The target was a DUF3791 domain-containing protein from Bacteroidales.

Target sequence: MTPIHDEAYHAILEAKYARIINEISQMHSVSLEDAMDIFYNSPLLPLLEEGVADLHCRSDKYLAEEIWREQGQGTGMK

Starting antibody Fv, numbered sequentially along each chain: VH: QVQLQQPGAELVKPGASVKVSCKASGYISDLGTWYWVKQRPGQGLEWIGRIITVIGYTNYNQKFKGKATLTVDKSSSTAYMQLSSLTSEDSAVYYCAISYNDDDGDSEYWGQGTSVTVSS VL: DIVMTQSQKFMSTSVGDRVSVTCKASQNVRRFVAWYQQKPGQSPKALIYSASSRASGVPDRFTGSGSGTDFTLTISNVQSEDLAEYFCQQALGNPYTFGAGTKLELK

Backbone model:
């Protein structure tokens, strides 16, 4: 699974990642540091970067909730 | 809200090419993704491929590699699908769709379809 | 290719009923299944993404469920405008394959 290599794409995604991290923090009342750890350790992140299931098109709130759900599937945060 | 406009019909000769347009009537986010679907009479839906608006990055169904070429013109909010080396097997209705999110949530809009008929 | 199987080609119902359309994937597609509605002479309309998330503007009587290989679209309080053909689609692996469809008919 290989990320799409393009500067404009990555710049837009970086801004989106910041918004998703903020949504995790707000929706679930965790610190930004904890939200960042949850986001960057998520198994969904590689899929998002490659546009699997058009995940890159989904709302920040949807992705925040899916990332939260995945980390709660009996696996701890790294 | 976005509406996608496609030509209603295209009549083409075997061996020729056709370029089907799909014009969006509203704002499309840079991460919006266009895709195309083939539907033959009495048959289901076949996914042809997609193109990510901001960079023109494409993924094709292997079945349609060499048959279909997807492009997008960001300045006119128009996606294109070119079908080459047409045969009777290419006669079908072709839909464009765009997936993106807006203030109302995650959305997907479809054009009304273009009926491509390949005949001598 | 991942095969999406809708085992019932036709389903009969009445206005006000609750009906469930099923779809089975030939391999694990996680939650990456979408549902579409198509009426005669019209384009498909997206109903559900990611197994259970309603697309914008879709009434809450449409609910999606499932993960892995078994997926269900449930229509509660069926309305006459819901009489259409329903397709599932997996979006995990290229090509993003559709089921063959299930037509919902009046009894």
């Amino acid at each position: 699974m290989t990320p799409i290599h393009d500067e404009a794409y990555h710049a837009i995604l970086e801004a989106k990642y910041a918004r998703i991290i903020n949504e995790i923090s707000q929706m679930h009342s965790v610190s930004l540091e904890d939200a960042m750890d949850i986001f960057y350790n998520s198994p969904l992140l590689p899929l998002l970067e490659e546009g699997v299931a058009d995940l890159h098109c989904r709302s920040d709130k949807y992705l925040a909730e899916e990332i939260w759900r995945e980390q709660g599937q009996g696996t701890g945060m790294k | 809200q976005v509406q996608l406009q496609q030509p209603g019909a295209e009549l083409v000769k075997p061996g020729a090419s056709v370029k089907v347009s799909c014009k969006a009537s509203g704002y499309i986010s840079d991460l919006g993704t266009w895709y195309w679907v083939k539907q033959r009479p009495g048959q289901g839906l076949e996914w042809i491929g997609r193109i990510i608006t901001v960079i023109g990055y494409t993924n094709y169904n292997q079945k349609f590699k060499g048959k279909a070429t997807l492009t997008v013109d960001k300045s006119s909010s128009t996606a294109y699908m070119q079908l080459s080396s047409l045969t009777s097997e290419d006669s079908a209705v072709y839909y464009c769709a765009i997936s993106y999110n807006d203030d109302d949530g995650d959305s997907e809009y479809w054009g009304q379809g273009t009926s491509v008929t390949v005949s001598s | 290719d991942i095969v999406m199987t809708q085992s019932q080609k036709f389903m009969s119902t009445s206005v006000g009923d609750r009906v469930s359309v099923t779809c089975k994937a030939s391999q694990n597609v996680r939650r990456f299944v979408a549902w579409y509605q198509q009426k005669p002479g019209q384009s498909p309309k997206a109903l559900i993404y990611s197994a259970s998330s309603r697309a914008s503007g879709v009434p809450d009587r449409f609910t999606g469920s499932g993960s892995g290989t078994d997926f269900t679209l449930t229509i509660s309080n069926v309305q006459s405008e819901d009489l259409a053909e329903y397709f599932c689609q997996q979006a995990l692996g290229n090509p993003y394959t559709f089921g063959a469809g299930t037509k919902l008919e009046l009894k």

All structures and outcomes below were computed predictions, not laboratory measurements.

The first round made VH Tyr100→Gly in CDR-H3, where the tyrosine only grazed target Cys57. The predicted verdict for binding was improvement, and the variant became the working design. Glycine also only grazed Cys57, and VH Asn101 lost its hydrogen bond to that residue's backbone, so the contacts did not explain the gain.

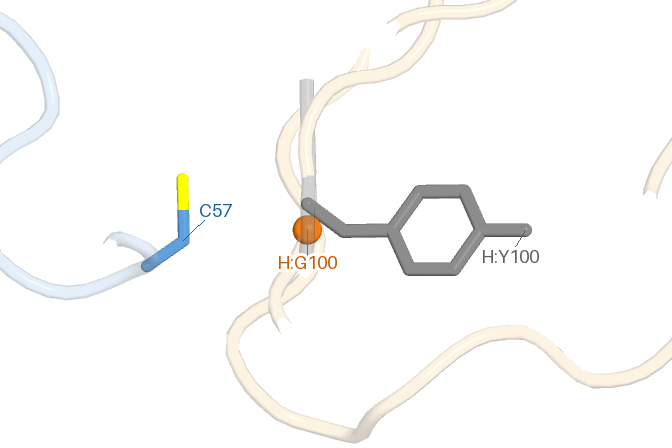
VH Tyr100→Gly beside target Cys57, with the old side chain gray, the new one orange and the target blue. In every panel, a dashed line is a polar contact in that particular model; the text follows the consensus of the predictions, so the two can differ.

Round 2 combined VH Asp106→Ile + VL Ala91→Trp. The aspartate (CDR-H3) lay against target Arg58 and hydrogen-bonded to Ser59; the alanine (CDR-L3) met target Ala53 through packing and a backbone hydrogen bond. Predicted binding strength seemed far lower than for the working design, and both changes were dropped. The variant could not be placed reliably. Lost hydrogen bonding or crowding by tryptophan may have been responsible.

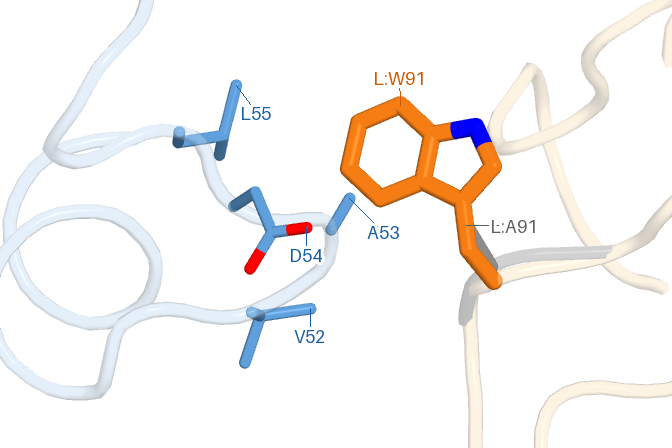
VL Ala91→Trp, overlaid on the earlier pose, with target Val52, Ala53, Asp54 and Leu55.

Round 3 introduced VH Ser99→Val + VL Arg30→Glu. The serine (CDR-H3) brushed target Cys57 and Arg58, and the arginine (CDR-L1) brushed target Leu44 and Leu47. Afterward, computed affinity was higher, and both changes were kept. Valine packed against target Asp54, while glutamate stayed marginal. VL Arg31 gained a salt bridge to target Glu66, and VL Tyr96 a hydrogen bond to the target Ala53 backbone. Fuller packing and these neighboring bonds plausibly contributed.

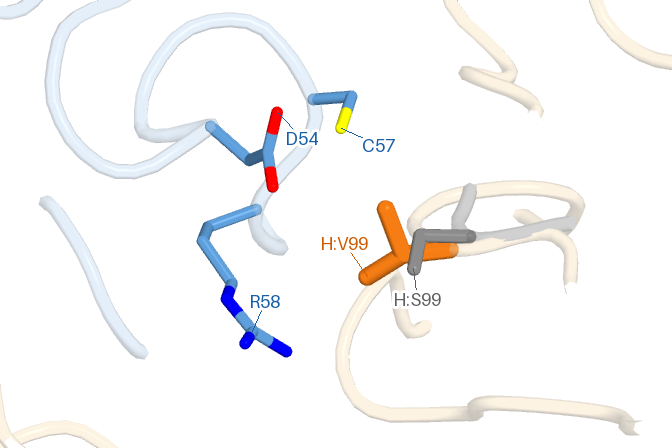
VH Ser99→Val with target Asp54, Cys57 and Arg58.

Round 4 paired VH Gly32→Asn + VL Arg31→Phe. The glycine (CDR-H1) had no lasting contact; the arginine (CDR-L1) bridged to target Glu66 but lay near target Arg69. By the model's reckoning, the variant was a stronger binder, and it became the working design. Phenylalanine rested on target Leu44 and Glu66, asparagine skimmed target Cys57, and VH Asn101 regained its hydrogen bond. Trading charge repulsion for nonpolar packing may have helped, though neither change was tested alone.

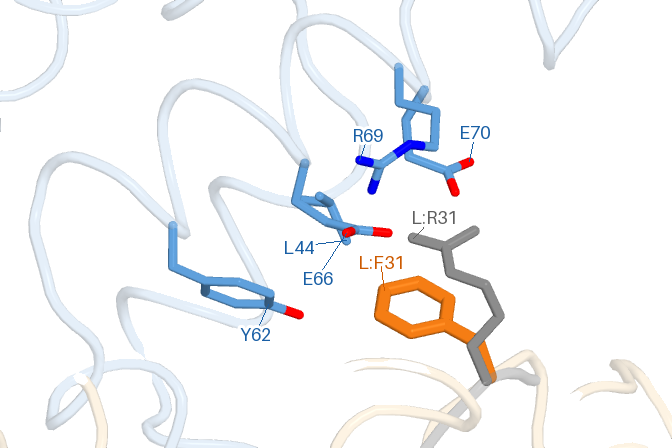
VL Arg31→Phe with target Leu44, Glu66 and Arg69.

Round 5 tried VH Thr33→Trp + VL Phe32→Leu. The threonine (CDR-H1) touched target Asp54 and hydrogen-bonded to His56; the phenylalanine (CDR-L1) covered target Leu47, Ala53 and Leu55. The computed verdict was severe impairment, and the pair was discarded. No dependable complex emerged. Tryptophan may have overfilled a small polar site, or leucine underfilled the hydrophobic patch.

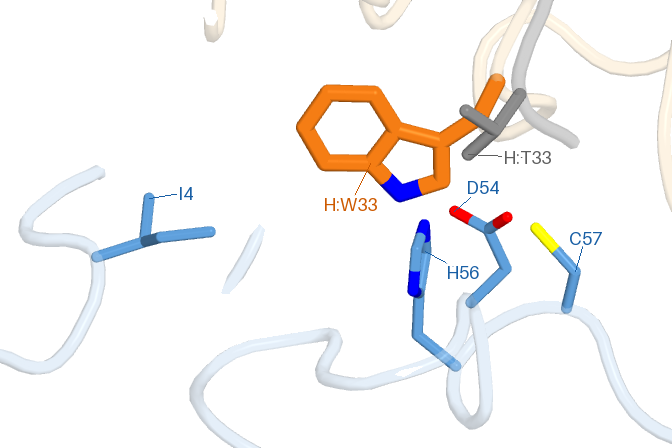
VH Thr33→Trp, overlaid on the earlier pose, with target Ile4, Asp54, His56 and Cys57.

Round 6 made VH Leu31→Tyr + VH Thr33→Ile in CDR-H1, where both old residues contacted target His56. Modelled binding strength appeared far below that of the working design, which was retained. The binding geometry was uncertain, but isoleucine lacks threonine's hydrogen-bonding hydroxyl, and the larger tyrosine might have added crowding.

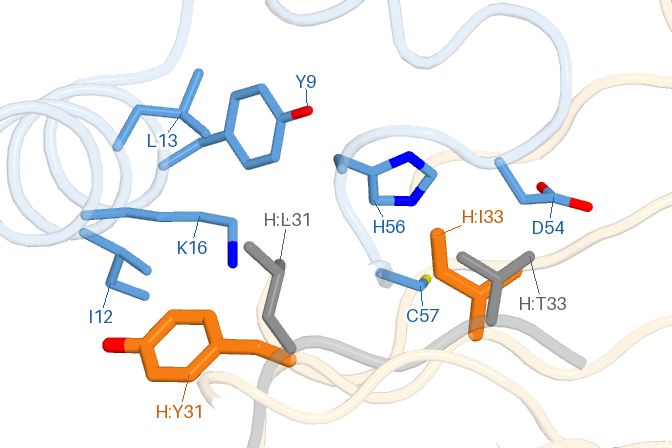
VH Leu31→Tyr + VH Thr33→Ile, overlaid on the earlier pose, with target Tyr9, Ile12, Asp54 and His56.

Round 7 tested VH Asn101→Ser in CDR-H3. The asparagine hydrogen-bonded to the target Cys57 backbone and touched Ser59. After the change, predicted affinity was about the same, and it was not adopted. Serine kept only the Ser59 contact, suggesting that the hydrogen bond contributed little.

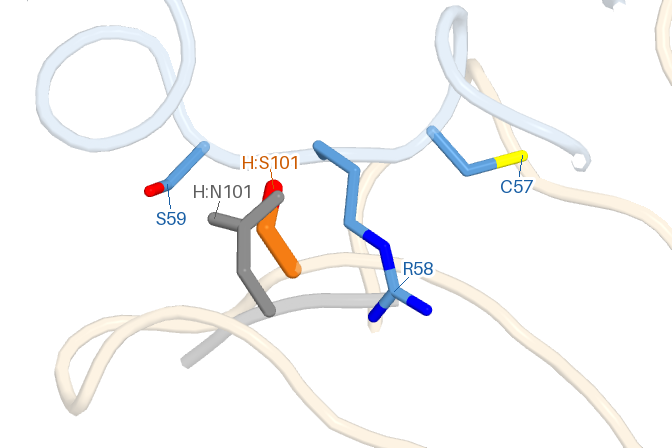
VH Asn101→Ser with target Cys57, Arg58 and Ser59.

Round 8 combined VH Thr33→Gln + VL Phe31→Arg. The threonine engaged target Asp54 and His56, and the phenylalanine target Leu44 and Glu66. The model judged the variant a much weaker binder, and it was set aside. It had no reliable placement. Because earlier designs had accommodated VL Arg31, suspicion fell more on glutamine, which is polar but perhaps too long for this site.

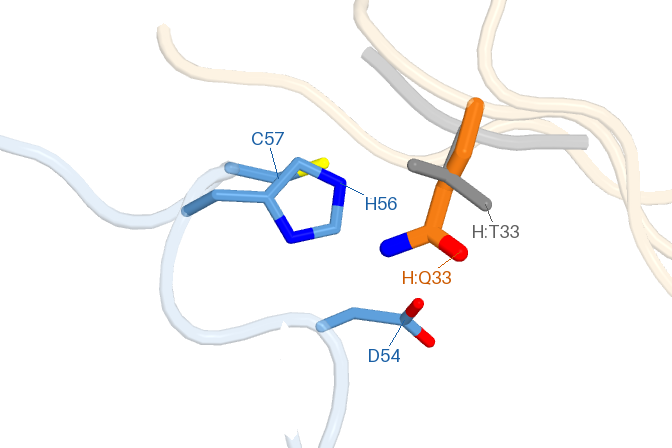
VH Thr33→Gln, overlaid on the earlier pose, with target Asp54, His56 and Cys57.

Round 9 altered CDR-H2 with VH Ile52→Thr + VH Tyr57→Asn. The old residues packed against target His56 and Ile4, respectively. The predicted verdict was impairment, so neither change was kept. Threonine hydrogen-bonded to His56, but asparagine made no steady contact, and VH Leu31 lost its hold on the histidine. The new polar bond apparently did not repay the lost packing.

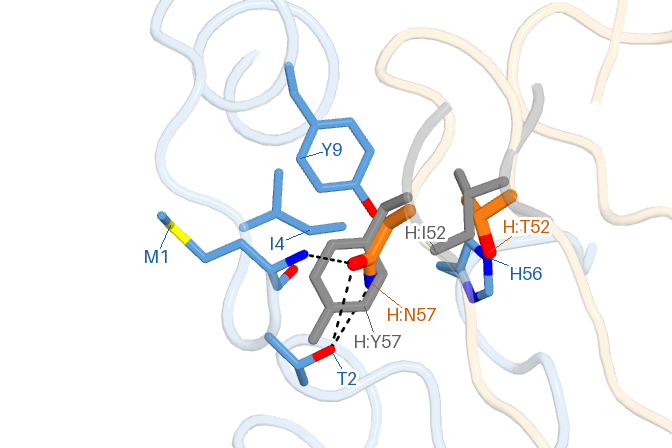
VH Ile52→Thr + VH Tyr57→Asn with target Ile4, Tyr9 and His56.

Round 10 introduced VH Gly100→Leu + VL Ser50→Tyr. The glycine lightly touched target Cys57 and Arg58; the serine (CDR-L2) packed against and hydrogen-bonded to target Tyr62. Computed binding strength seemed far lower, and the working design stood. Leucine made little contact. Tyrosine reached target Ala53, Leu55, Arg58 and Lys78 but lacked the Tyr62 hydrogen bond, and VL Phe31 left target Glu66. The added bulk may have distorted the fit despite the new contacts.

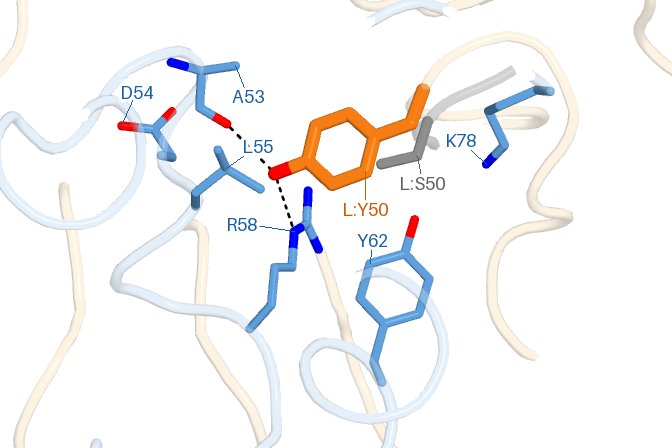
VL Ser50→Tyr with target Ala53, Leu55, Arg58, Tyr62 and Lys78.

Round 11 paired VH Ile55→Leu + VH Asp106→Tyr. The isoleucine (CDR-H2) rested on target Asp6 and Tyr9, and the aspartate engaged target Arg58 and Ser59. After these changes, expected affinity was much lower, and both were rejected. The new contacts could not be assigned with confidence. Losing a small acidic hydrogen-bond partner beside Arg58 was a plausible cause, although the leucine could not be excluded.

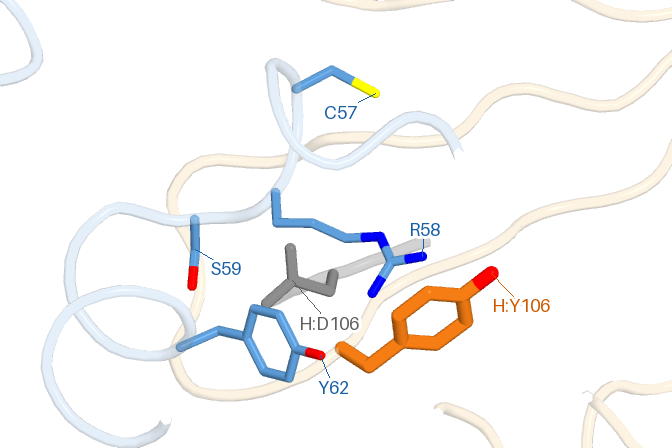
VH Asp106→Tyr with target Cys57, Arg58, Ser59 and Tyr62.

Round 12 made VL Ala55→Tyr + VL Ala91→Ser. The first alanine (CDR-L2) had no persistent contact, while the second sat against target Ala53, bonded backbone to backbone. By the model's reckoning, the variant bound more strongly, and it became the working design. Tyrosine hydrogen-bonded to target Arg58, and serine kept the Ala53 packing without the backbone bond. VL Tyr96 switched its hydrogen bond from target Ala53 to Asp54. Better engagement of these charged target residues may have explained the gain.

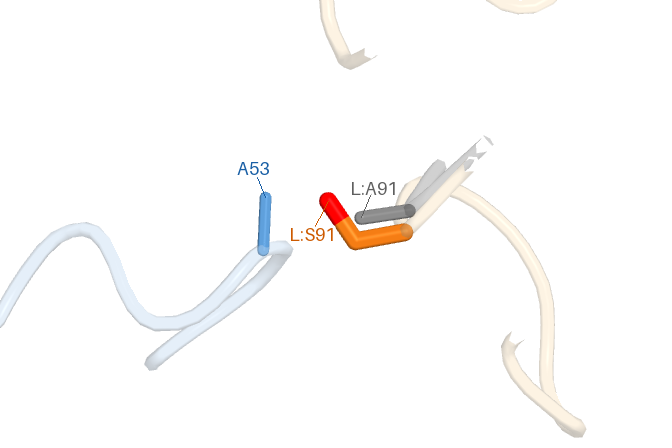
VL Ala91→Ser with target Ala53.

Round 13 tried VH Tyr57→Lys + VL Asn94→Ile. The tyrosine touched target Ile4 and now hydrogen-bonded to the Thr2 backbone; the asparagine (CDR-L3) had no stable contact. The computed verdict was essentially no change, and the working design stayed. Lysine merely brushed target Glu50, and isoleucine found no partner. New packing by VH Leu31 and VH Val54 on target Tyr9 may have offset the loss.

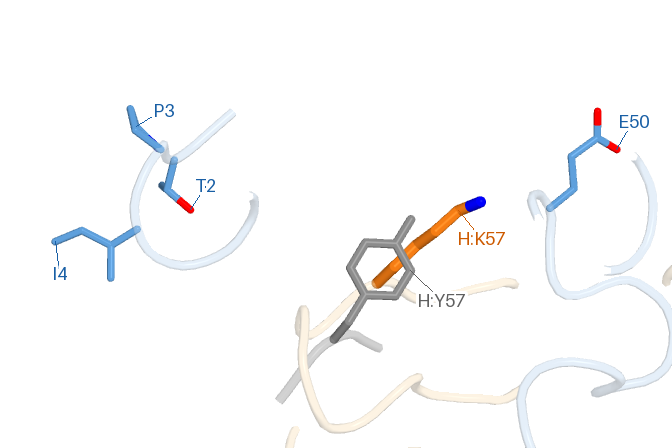
VH Tyr57→Lys with target Thr2, Pro3, Ile4 and Glu50.

Round 14 combined VH Val99→Gln + VH Asp106→Ser. The valine now lay against target Cys57, while the aspartate packed against target Arg58 and Ser59 and bonded to the latter's backbone and side chain. Predicted binding strength seemed lower, and the pair was dropped. Glutamine contacted target Asp54 and Cys57 and hydrogen-bonded to Arg58, but serine kept only the backbone bond. Losing the carboxylate possibly outweighed glutamine's additions.

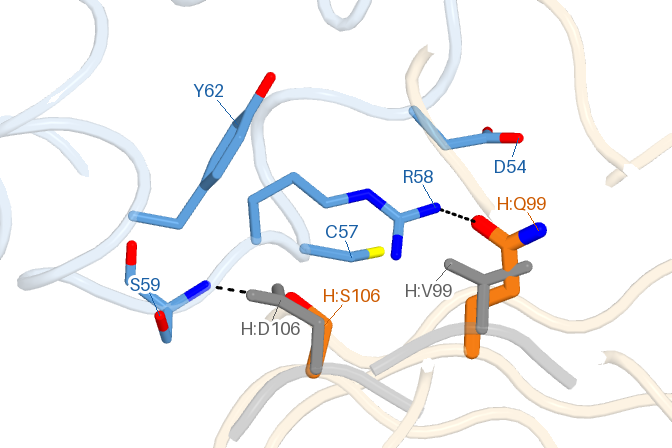
VH Val99→Gln + VH Asp106→Ser with target Asp54, Cys57, Arg58 and Ser59.

Round 15 brought together VH Asn101→Ser + VL Asn94→Ile. The VH asparagine contacted target Cys57 and Ser59, whereas the VL one had no steady partner. Afterward, modelled affinity was about the same, and neither change was kept. Serine again retained only the Ser59 packing and isoleucine remained unengaged, suggesting that both positions were tolerant.

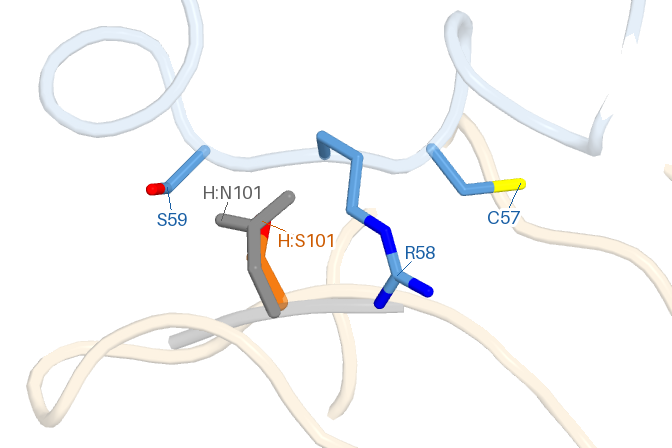
VH Asn101→Ser beside target Cys57, Arg58 and Ser59.

Round 16 tested VL Ser53→Tyr in CDR-L2, where the serine just reached target Tyr62. The model rated the variant about as good a binder as the working design, which was retained. Tyrosine packed against Tyr62 and hydrogen-bonded to target Glu66; why these contacts brought no gain was unclear.

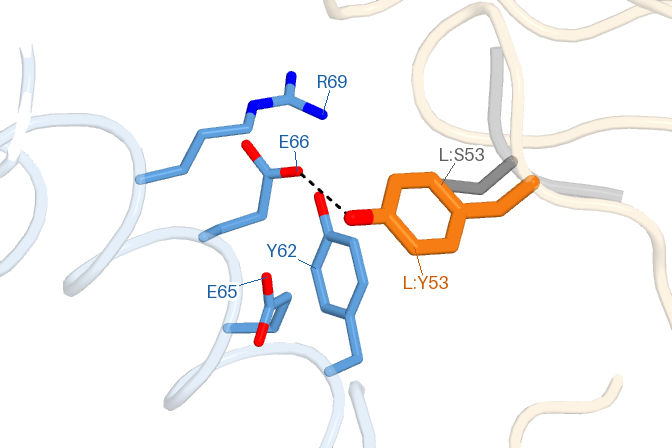
VL Ser53→Tyr with target Tyr62, Glu65, Glu66 and Arg69.

Round 17 introduced VL Phe31→Ile + VL Tyr49→Arg. The phenylalanine covered target Leu44 and Glu66, and the framework tyrosine lay against target Arg58 and Tyr62. The predicted verdict was impairment, and both changes were discarded. Isoleucine no longer reached Leu44, while arginine lost Tyr62 and placed a positive charge beside Arg58. Reduced packing and repulsion were both plausible causes.

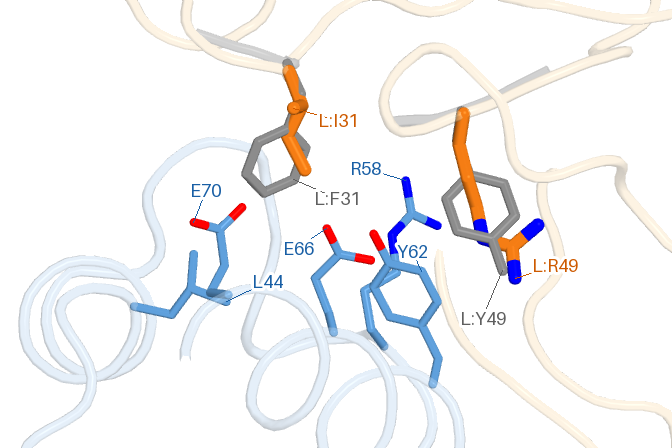
VL Phe31→Ile + VL Tyr49→Arg with target Leu44, Arg58, Tyr62 and Glu66.

The best design overall came from round 12 and carried VH Gly32→Asn + VH Ser99→Val + VH Tyr100→Gly + VL Arg30→Glu + VL Arg31→Phe + VL Ala55→Tyr + VL Ala91→Ser. It was predicted to bind far better than the start, with a confidently modelled interface.

Final sequence: VH: QVQLQQPGAELVKPGASVKVSCKASGYISDLNTWYWVKQRPGQGLEWIGRIITVIGYTNYNQKFKGKATLTVDKSSSTAYMQLSSLTSEDSAVYYCAIVGNDDDGDSEYWGQGTSVTVSS VL: DIVMTQSQKFMSTSVGDRVSVTCKASQNVEFFVAWYQQKPGQSPKALIYSASSRYSGVPDRFTGSGSGTDFTLTISNVQSEDLAEYFCQQSLGNPYTFGAGTKLELK

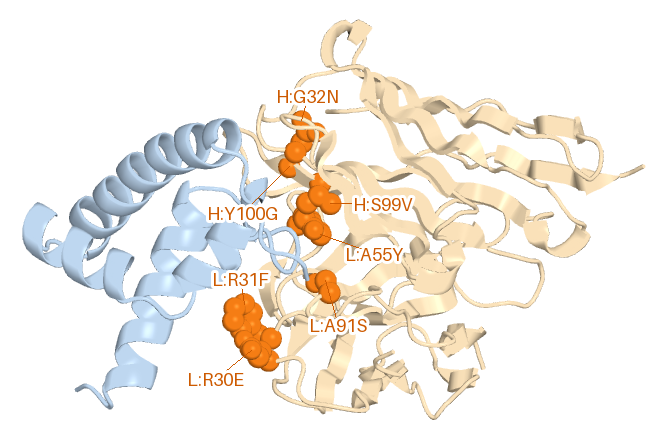
The final complex, with the target pale blue, the binder pale orange and side chains that differ from the start as orange spheres.

Overall, the predictions favored a binder that surrounded the target stretch from Ala53 to Ser59, although paired changes left most individual roles inferred. On the polar side, they favored a small hydroxyl residue, VH Thr33, at target His56 and an acidic VH Asp106 at target Arg58 and Ser59. VL Ser50 bonded to target Tyr62, VL Tyr49 and VL Tyr55 flanked target Arg58, and the unvaried VH Arg50 and VL Tyr96 held target Asp54. For packing, they favored aromatic VL Phe31 and VL Phe32 over target Leu44, Leu47 and Leu55. Aliphatic VH Leu31, Ile52, Ile55 and Val99 lay against target Ile12, His56, Tyr9 and Cys57, respectively.

The predictions disfavored variants with larger residues at VH 33, VH 100 or VL 50, tryptophan at VL 91, no carboxylate at VH 106, or positive charge beside target Arg58 or Arg69. VH 101, VL 53 and VL 94 tolerated the changes tried, and added contacts alone did not ensure stronger predicted binding.